The target is a putative effector protein from Ceratobasidium theobromae.

Target sequence: MQLINFLAFVGTSFLALGGVQAAENFRATCKDIKLKSNTVLQASCQKADGKYSSSSLDLNKCIVNNNWKLQCQANGNFGNSCRNCSYQDFGALYCYCDPGSNFASINLDTCIGNNNGQLFCFL

Starting minibinder: MKLSEMSKEELRELAEEFYDKLEEIAYEAEENVEDPERTMKIEIPLIADGTSFEGEFEMSVKDFIEYLEENRDEIIEELFEMLKENQ

This is the structural model for those sequences.
């Protein structure tokens, strides 16, 4: 997976950042992906035999909130300080996190994998 | 469909879809952030065909909404060119 920044400009600043980041792509082998209870990712994920099984993963096991920067970290417990989270079909998680209920996001493909039909934290 | 296989028309449709996502996010954020007038770093991953494009904005949510509303066609064109460059 490549991470590429595009330019945005309002007011006094103009930010241009570039990056390429490879990630496990659970979205390539999982479908019906949704978020439940603010922190629980649910999906139907393909097993080695090609069949699908339901899987759930509490993203608190995978993600930390570090001053509005959501990052992959074992048992990061981001849900203690992030709320109103939503999953977007393109693979992003969006939340509003303390302090200040600020917007925070992460590309879940950087943290989440599928092992034989089971979602897991790919750290 | 792979990004590398998309026609120019398909890339433009995807750019418009990305813009619509930015707009949806901006309006939702206005309802959820503590202070819509406080400048913050707004990072938005937009993902196509396993490629992640990150929009970075340093402004308030209120200013972000205004930026999107006032610059729709320019933003869509920028998104289109970004997608085209990464085919």
């Amino acid at each position: 997976m490549q991470l590429i920044n595009f330019l945005a400009f309002v007011g006094t600043s103009f930010l241009a950042l570039g990056g390429v980041q490879a990630a496990e792509n659970f979205r390539a082998t999982c479908k019906d992906i949704k978020l439940k209870s603010n922190t629980v990712l649910q999906a139907s994920c393909q097993k080695a035999d090609g069949k699908y099984s339901s899987s759930s993963l509490d993203l608190n096991k995978c993600i930390v909130n570090n001053n509005w920067k959501l990052q992959c970290q074992a048992n990061g417990n981001f849900g203690n300080s992030c709320r109103n989270c939503s999953y977007q079909d393109f693979g992003a998680l969006y939340c509003y996190c303390d302090p200040g209920s600020n917007f925070a996001s992460i590309n879940l493909d950087t943290c989440i994998g599928n092992n034989n039909g089971q979602l897991f934290c790919f750290l | 469909m792979k990004l590398s296989e998309m026609s120019k028309e398909e890339l433009r449709e995807l750019a418009e879809e990305f813009y619509d996502k930015l707009e949806e996010i901006a309006y939702e954020a206005e309802e959820n952030v503590e202070d819509p007038e406080r400048t913050m770093k707004i990072e938005i991953p937009l993902i196509a065909d396993g490629t992640s494009f990150e929009g970075e904005f340093e402004m308030s949510v209120k200013d972000f909404i205004e930026y999107l509303e006032e610059n729709r066609d320019e933003i869509i064109e920028e998104l289109f060119e970004m997608l085209k460059e990464n085919q």

All structures and binding changes here were computed, and none was observed experimentally.

## Round 1: N32I and E43Q

Predicted binding after N32I and E43Q was far worse than that of the starting design. Binder N32 had hydrogen-bonded to target N84 and rested against Y96, while binder E43 had formed a salt bridge with target K69. The edits removed a polar amide and a charge, but the variant could not be placed reliably, so its contacts were unknown.

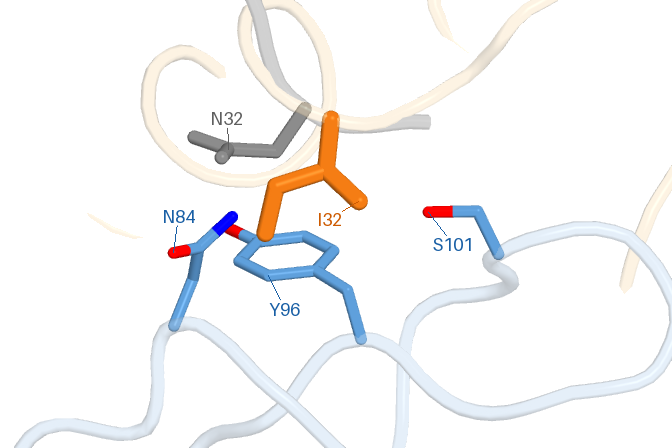
N32I is overlaid on the earlier pose near target N84, Y96 and S101, with the old side chain gray, the new one orange and target residues blue. The close-ups each come from a single predicted structure, whose polar contacts are dashed; the text follows the consensus of the predictions, so the two can differ.

## Round 2: N32I

N32I alone was expected to leave the binder less able to bind, again with an uncertain pose. Isoleucine cannot make asparagine's side-chain hydrogen bond to target N84, a plausible cause. The milder drop suggested that E43Q had added to the previous loss. The starting sequence remained the working design.

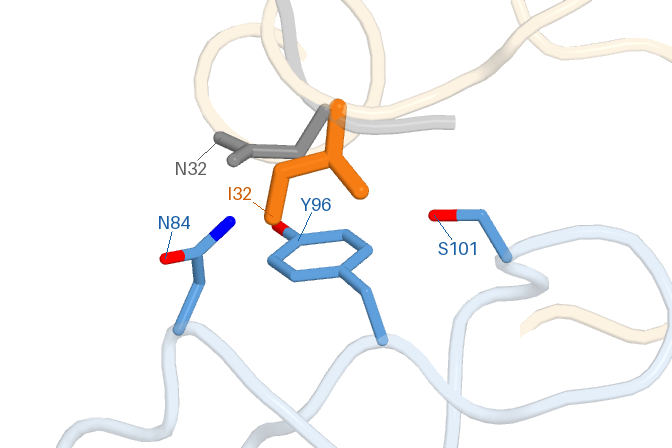
N32I is overlaid on the earlier pose beside target N84, Y96 and S101.

## Round 3: A29M and P45V

A29M with P45V greatly improved predicted binding and became the working design. In the binder's first helix, M29 reached target F103 as well as Y96, which alanine already touched. In its first strand, V45 gave up proline's packing against target A92 and Y94 but added a backbone hydrogen bond to S105. Valine has the backbone NH that proline lacks, which probably suited strand pairing. The pose shifted, and neither edit could be credited alone.

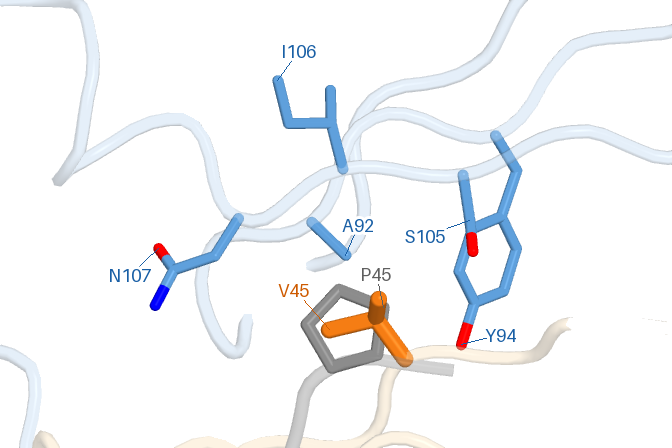
P45V is shown with target A92, Y94, S105, I106 and N107.

## Round 4: L46A and T51I

According to the prediction, the L46A and T51I variant bound far worse than the working design. Binder L46, in the first strand, had lain against target F6, whereas T51, in the second, only grazed A8, F9 and V10. Alanine may have left a hydrophobic gap, though no dependable pose emerged.

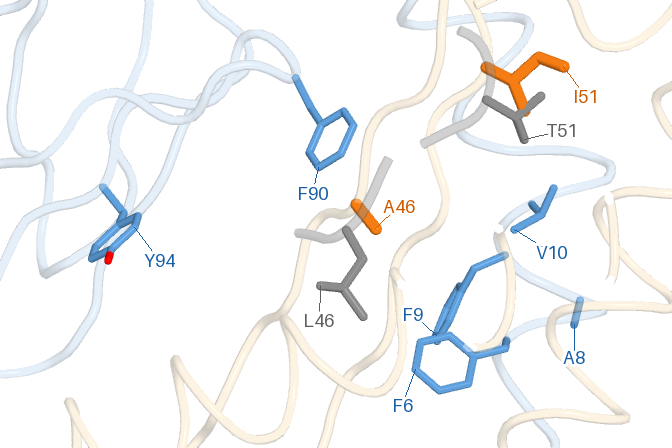
T51I and L46A are shown with target F6, A8, F9, V10, F90 and Y94.

## Round 5: M40Y and E78L

Modelled binding after M40Y and E78L was far weaker, and the pose was unresolved. Binder M40 had leaned on target N102, where a rigid ring might fit poorly. Binder E78, in the second helix, had hydrogen-bonded to the backbone of target L3 and I4, which a leucine side chain cannot do.

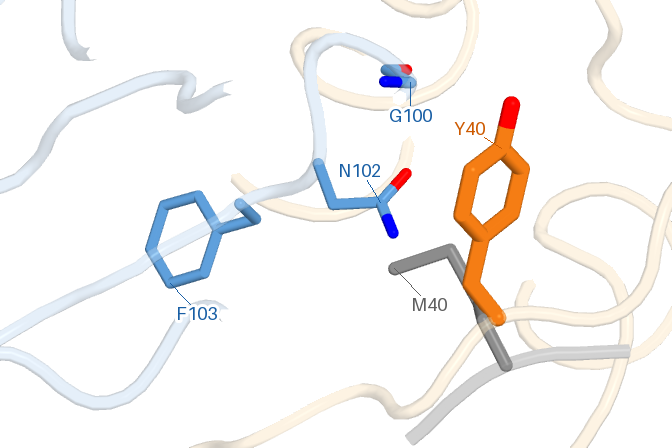
M40Y is overlaid on the earlier pose near target G100, N102 and F103.

## Round 6: E56N and N86M

E56N with N86M was predicted to leave the binder much less able to bind, with no trustworthy placement. Binder E56 had paired backbone to backbone with target N5, a bond asparagine could also make, and binder N86 only brushed target A8. These contacts did not explain the loss.

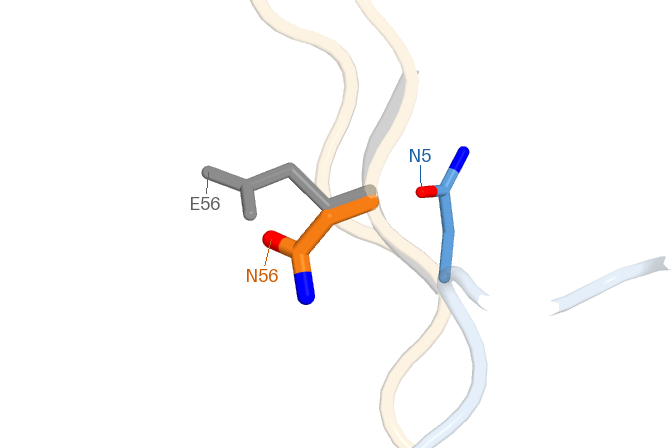
E56N is shown beside target N5.

## Round 7: E28M and F57V

E28M with F57V improved computed binding and was carried forward. Binder E28, in the first helix, had hydrogen-bonded to target Y96. Methionine instead settled against S86, Y94 and F103, a largely aromatic surface that plausibly suited its flexible, nonpolar chain. In the second strand, the smaller V57 kept target I4 but lost F6. The pose moved and binder K21 gained a salt bridge with target D89, so the benefit had several possible sources.

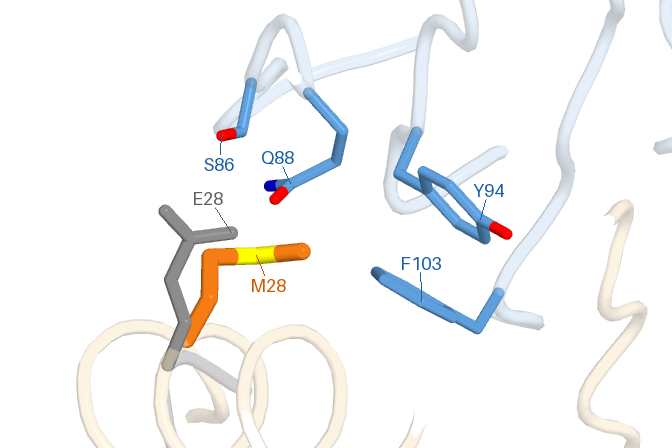
E28M is shown near target S86, Q88, Y94 and F103, with the old binder overlaid on the new pose.

## Round 8: N71L

The prediction had N71L binding far worse than the working design, without a credible pose. Binder N71, in the second helix, had only skimmed target M1, too little contact to account for the drop.

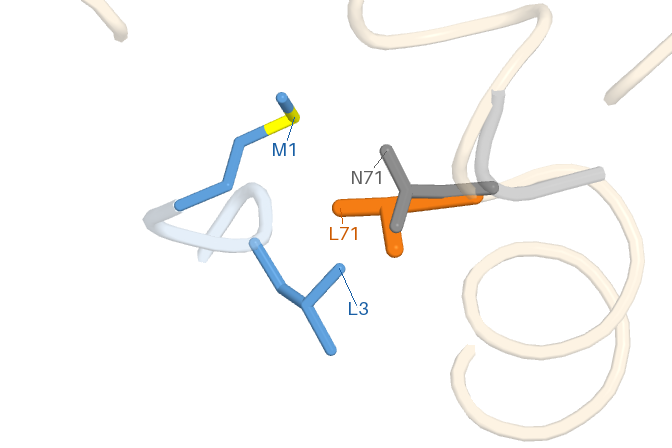
N71L is overlaid on the earlier pose near target M1 and L3.

## Round 9: E43Q

Predicted binding after E43Q was better, and this variant became the working design. Binder Q43 lost the salt bridge to target K69 but kept its contact with W68 and its hydrogen bonds to F103 and S105. Neighbouring binder I44 left target F6 and gained Y94 and F103, so the strand may have seated better. The contrast with round 1 suggested that the edit's value depended on the surrounding sequence and pose.

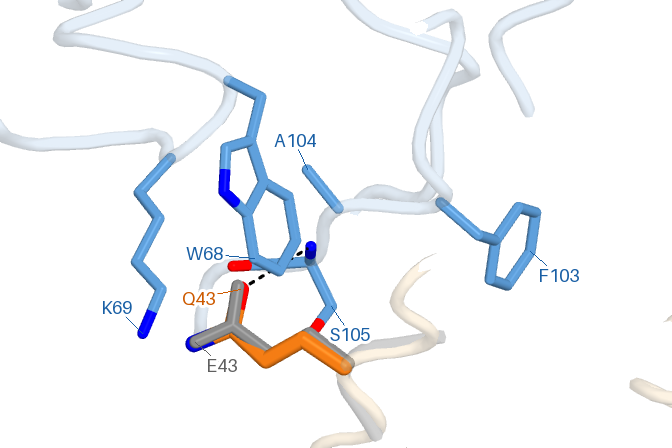
E43Q is shown with target W68, K69, F103, A104 and S105.

## Round 10: L22I and Q43M

L22I with Q43M was expected to weaken binding greatly, and the complex could not be modelled with confidence. Binder L22 had been marginal to target F6, though a branched isoleucine could have strained its helix. Methionine at binder position 43 could not replace glutamine's side-chain hydrogen bond to the target S105 backbone. Either might have mattered.

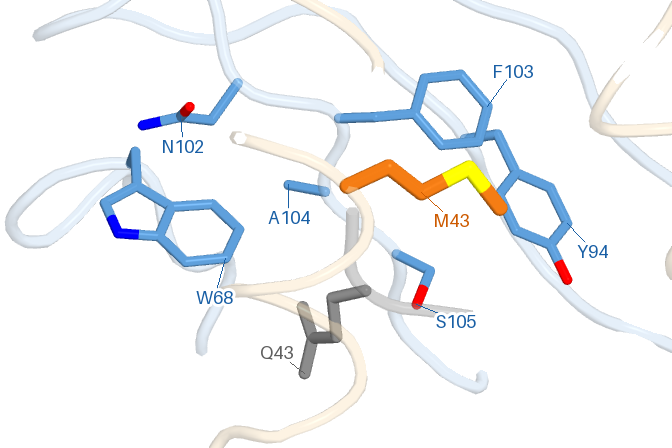
Q43M is overlaid on the earlier pose among target W68, Y94, N102, F103, A104 and S105.

## Round 11: M29W and M82Y

M29W with M82Y sharply reduced predicted binding. Binder W29 kept target F103 and added packing against Y96. In the second helix, Y82 abandoned methionine's contact with target F6 for L15 and a hydrogen bond to the G11 backbone. The pose shifted, breaking binder K21's salt bridge and Q43's side-chain bond to target S105. The larger rings may have displaced more useful contacts than they made.

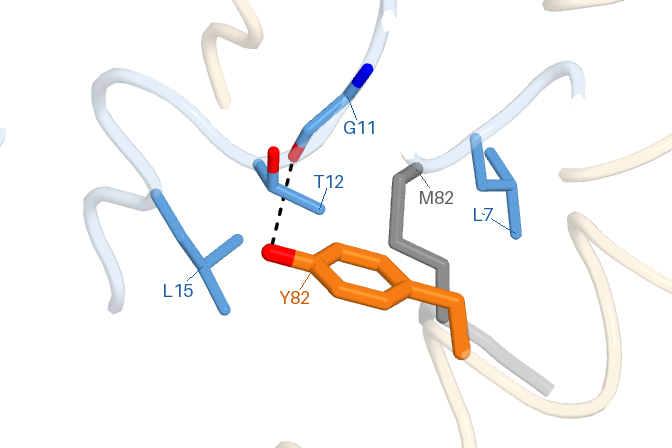
M82Y is shown near target L7, G11, T12 and L15, with the old binder overlaid on the new pose.

## Round 12: V33I and I42V

According to the prediction, the V33I and I42V variant bound far worse. Binder I33, in a loop, still met target Y96, and V42, in the first strand, still met F103. Binder I44 lost target Y94, hinting at looser packing, but the contacts hardly explained so large a fall.

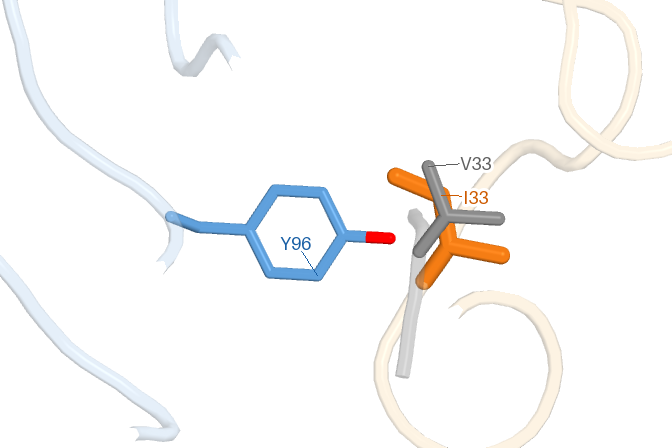
V33I is shown beside target Y96.

## Round 13: I47L and Y67K

Computed binding after I47L and Y67K was worse. Binder L47 kept target F90, G91 and N107 but lost A92, and nearby V45 lost its backbone bond to target S105. Binder Y67 had covered target M1 through I4 and hydrogen-bonded to the I4 backbone, whereas lysine touched only F9. Both isoleucine's shape and tyrosine's broad ring may have mattered.

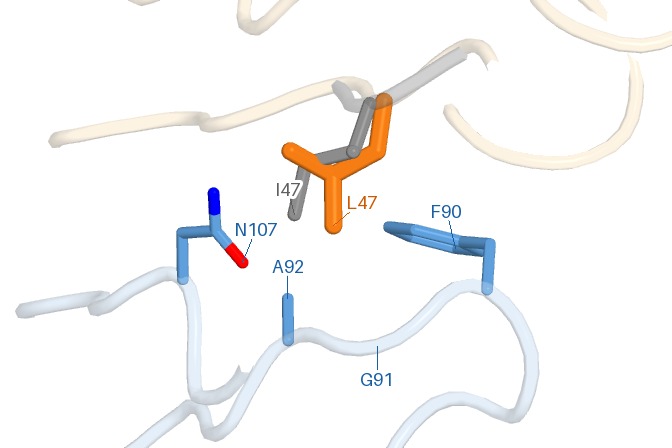
I47L is shown near target F90, G91, A92 and N107, with the old binder overlaid on the new pose.

## Round 14: K41Y and V45P

K41Y with V45P was predicted to leave the binder far less able to bind, with its position in doubt. Binder K41 had lain against target W68 and N102 and paired with the F103 backbone. Restoring proline removed the NH of binder V45, which had bonded to target Y94 and S105. Disrupted strand pairing would fit round 3, although K41Y could have contributed.

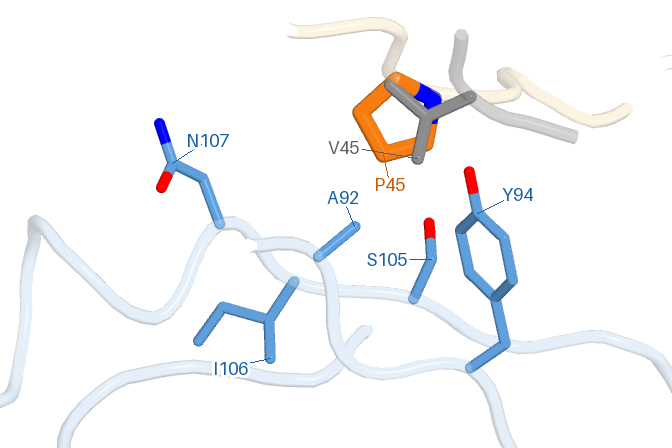
V45P is shown with target A92, Y94, S105, I106 and N107.

## Round 15: I25Y

I25Y cut predicted binding steeply and gave no reliable pose. Binder I25, in the first helix, had nestled against target Y94 and F103. Tyrosine was probably too bulky for a space that suited a compact aliphatic group.

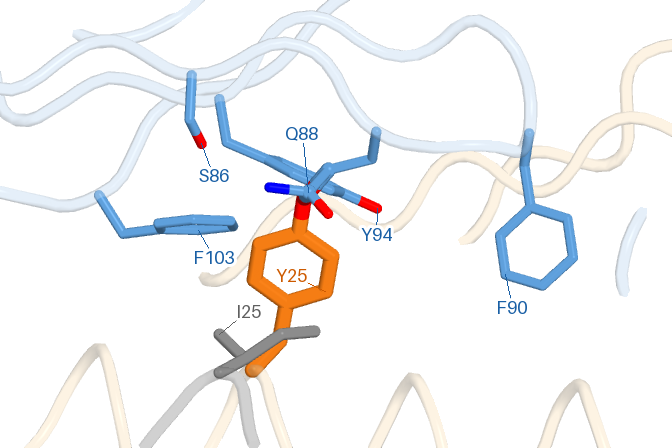
I25Y is shown with target S86, Q88, F90, Y94 and F103.

## Round 16: L46S and L79E

The prediction had the L46S and L79E variant binding far worse, with no settled pose. Both binder leucines had contacted target F6, and L46 also reached F90. Small polar serine and charged glutamate were probably poor partners for these rings, consistent with round 4.

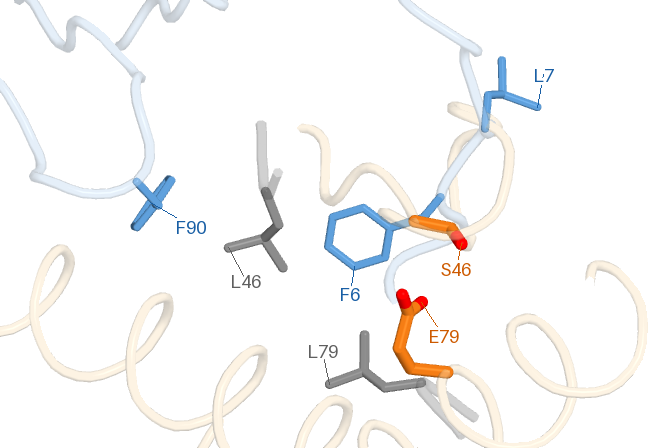
L46S and L79E are overlaid on the earlier pose near target F6, L7 and F90.

## What the predictions favored

The best design came from round 9 and carried E28M, A29M, E43Q, P45V and F57V. It was predicted to bind far better than the start, with a confidently modelled interface.

Final sequence: MKLSEMSKEELRELAEEFYDKLEEIAYMMEENVEDPERTMKIQIVLIADGTSFEGEVEMSVKDFIEYLEENRDEIIEELFEMLKENQ

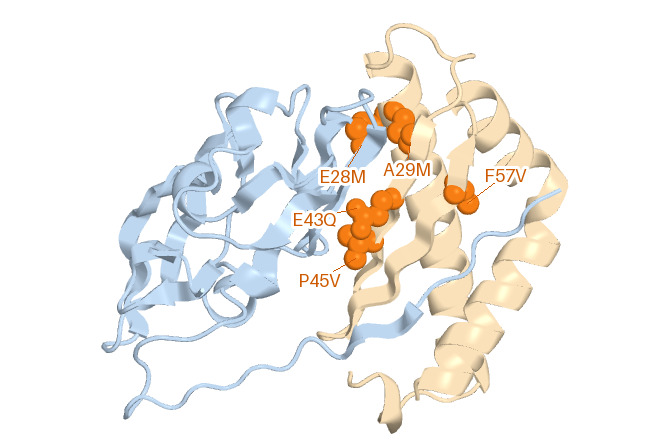
The final complex shows the target in pale blue, the binder in pale orange and side chains changed from the start as orange spheres.

The predictions favored a binder strand, positions 41 to 47, bonded along target F103 to S105, with valine rather than proline at 45 and, in this background, glutamine at 43. Target Y94, Y96 and F103 suited aliphatic partners: binder I25, M28, M29, V33, I42 and I44. Target F6 and F90 were covered by binder L46, aided by L79 and M82 at F6 and I47 at F90. Binder Y67 lay across the target's N-terminus, while polar K21 and N32 met target D89 and N84.

The clearest edits to avoid, each tested alone, were tyrosine at binder position 25, isoleucine at 32 and leucine at 71. Paired edits argued more tentatively against shrinking L46, placing charge at 67 or 79, and adding large rings at 29 and 82.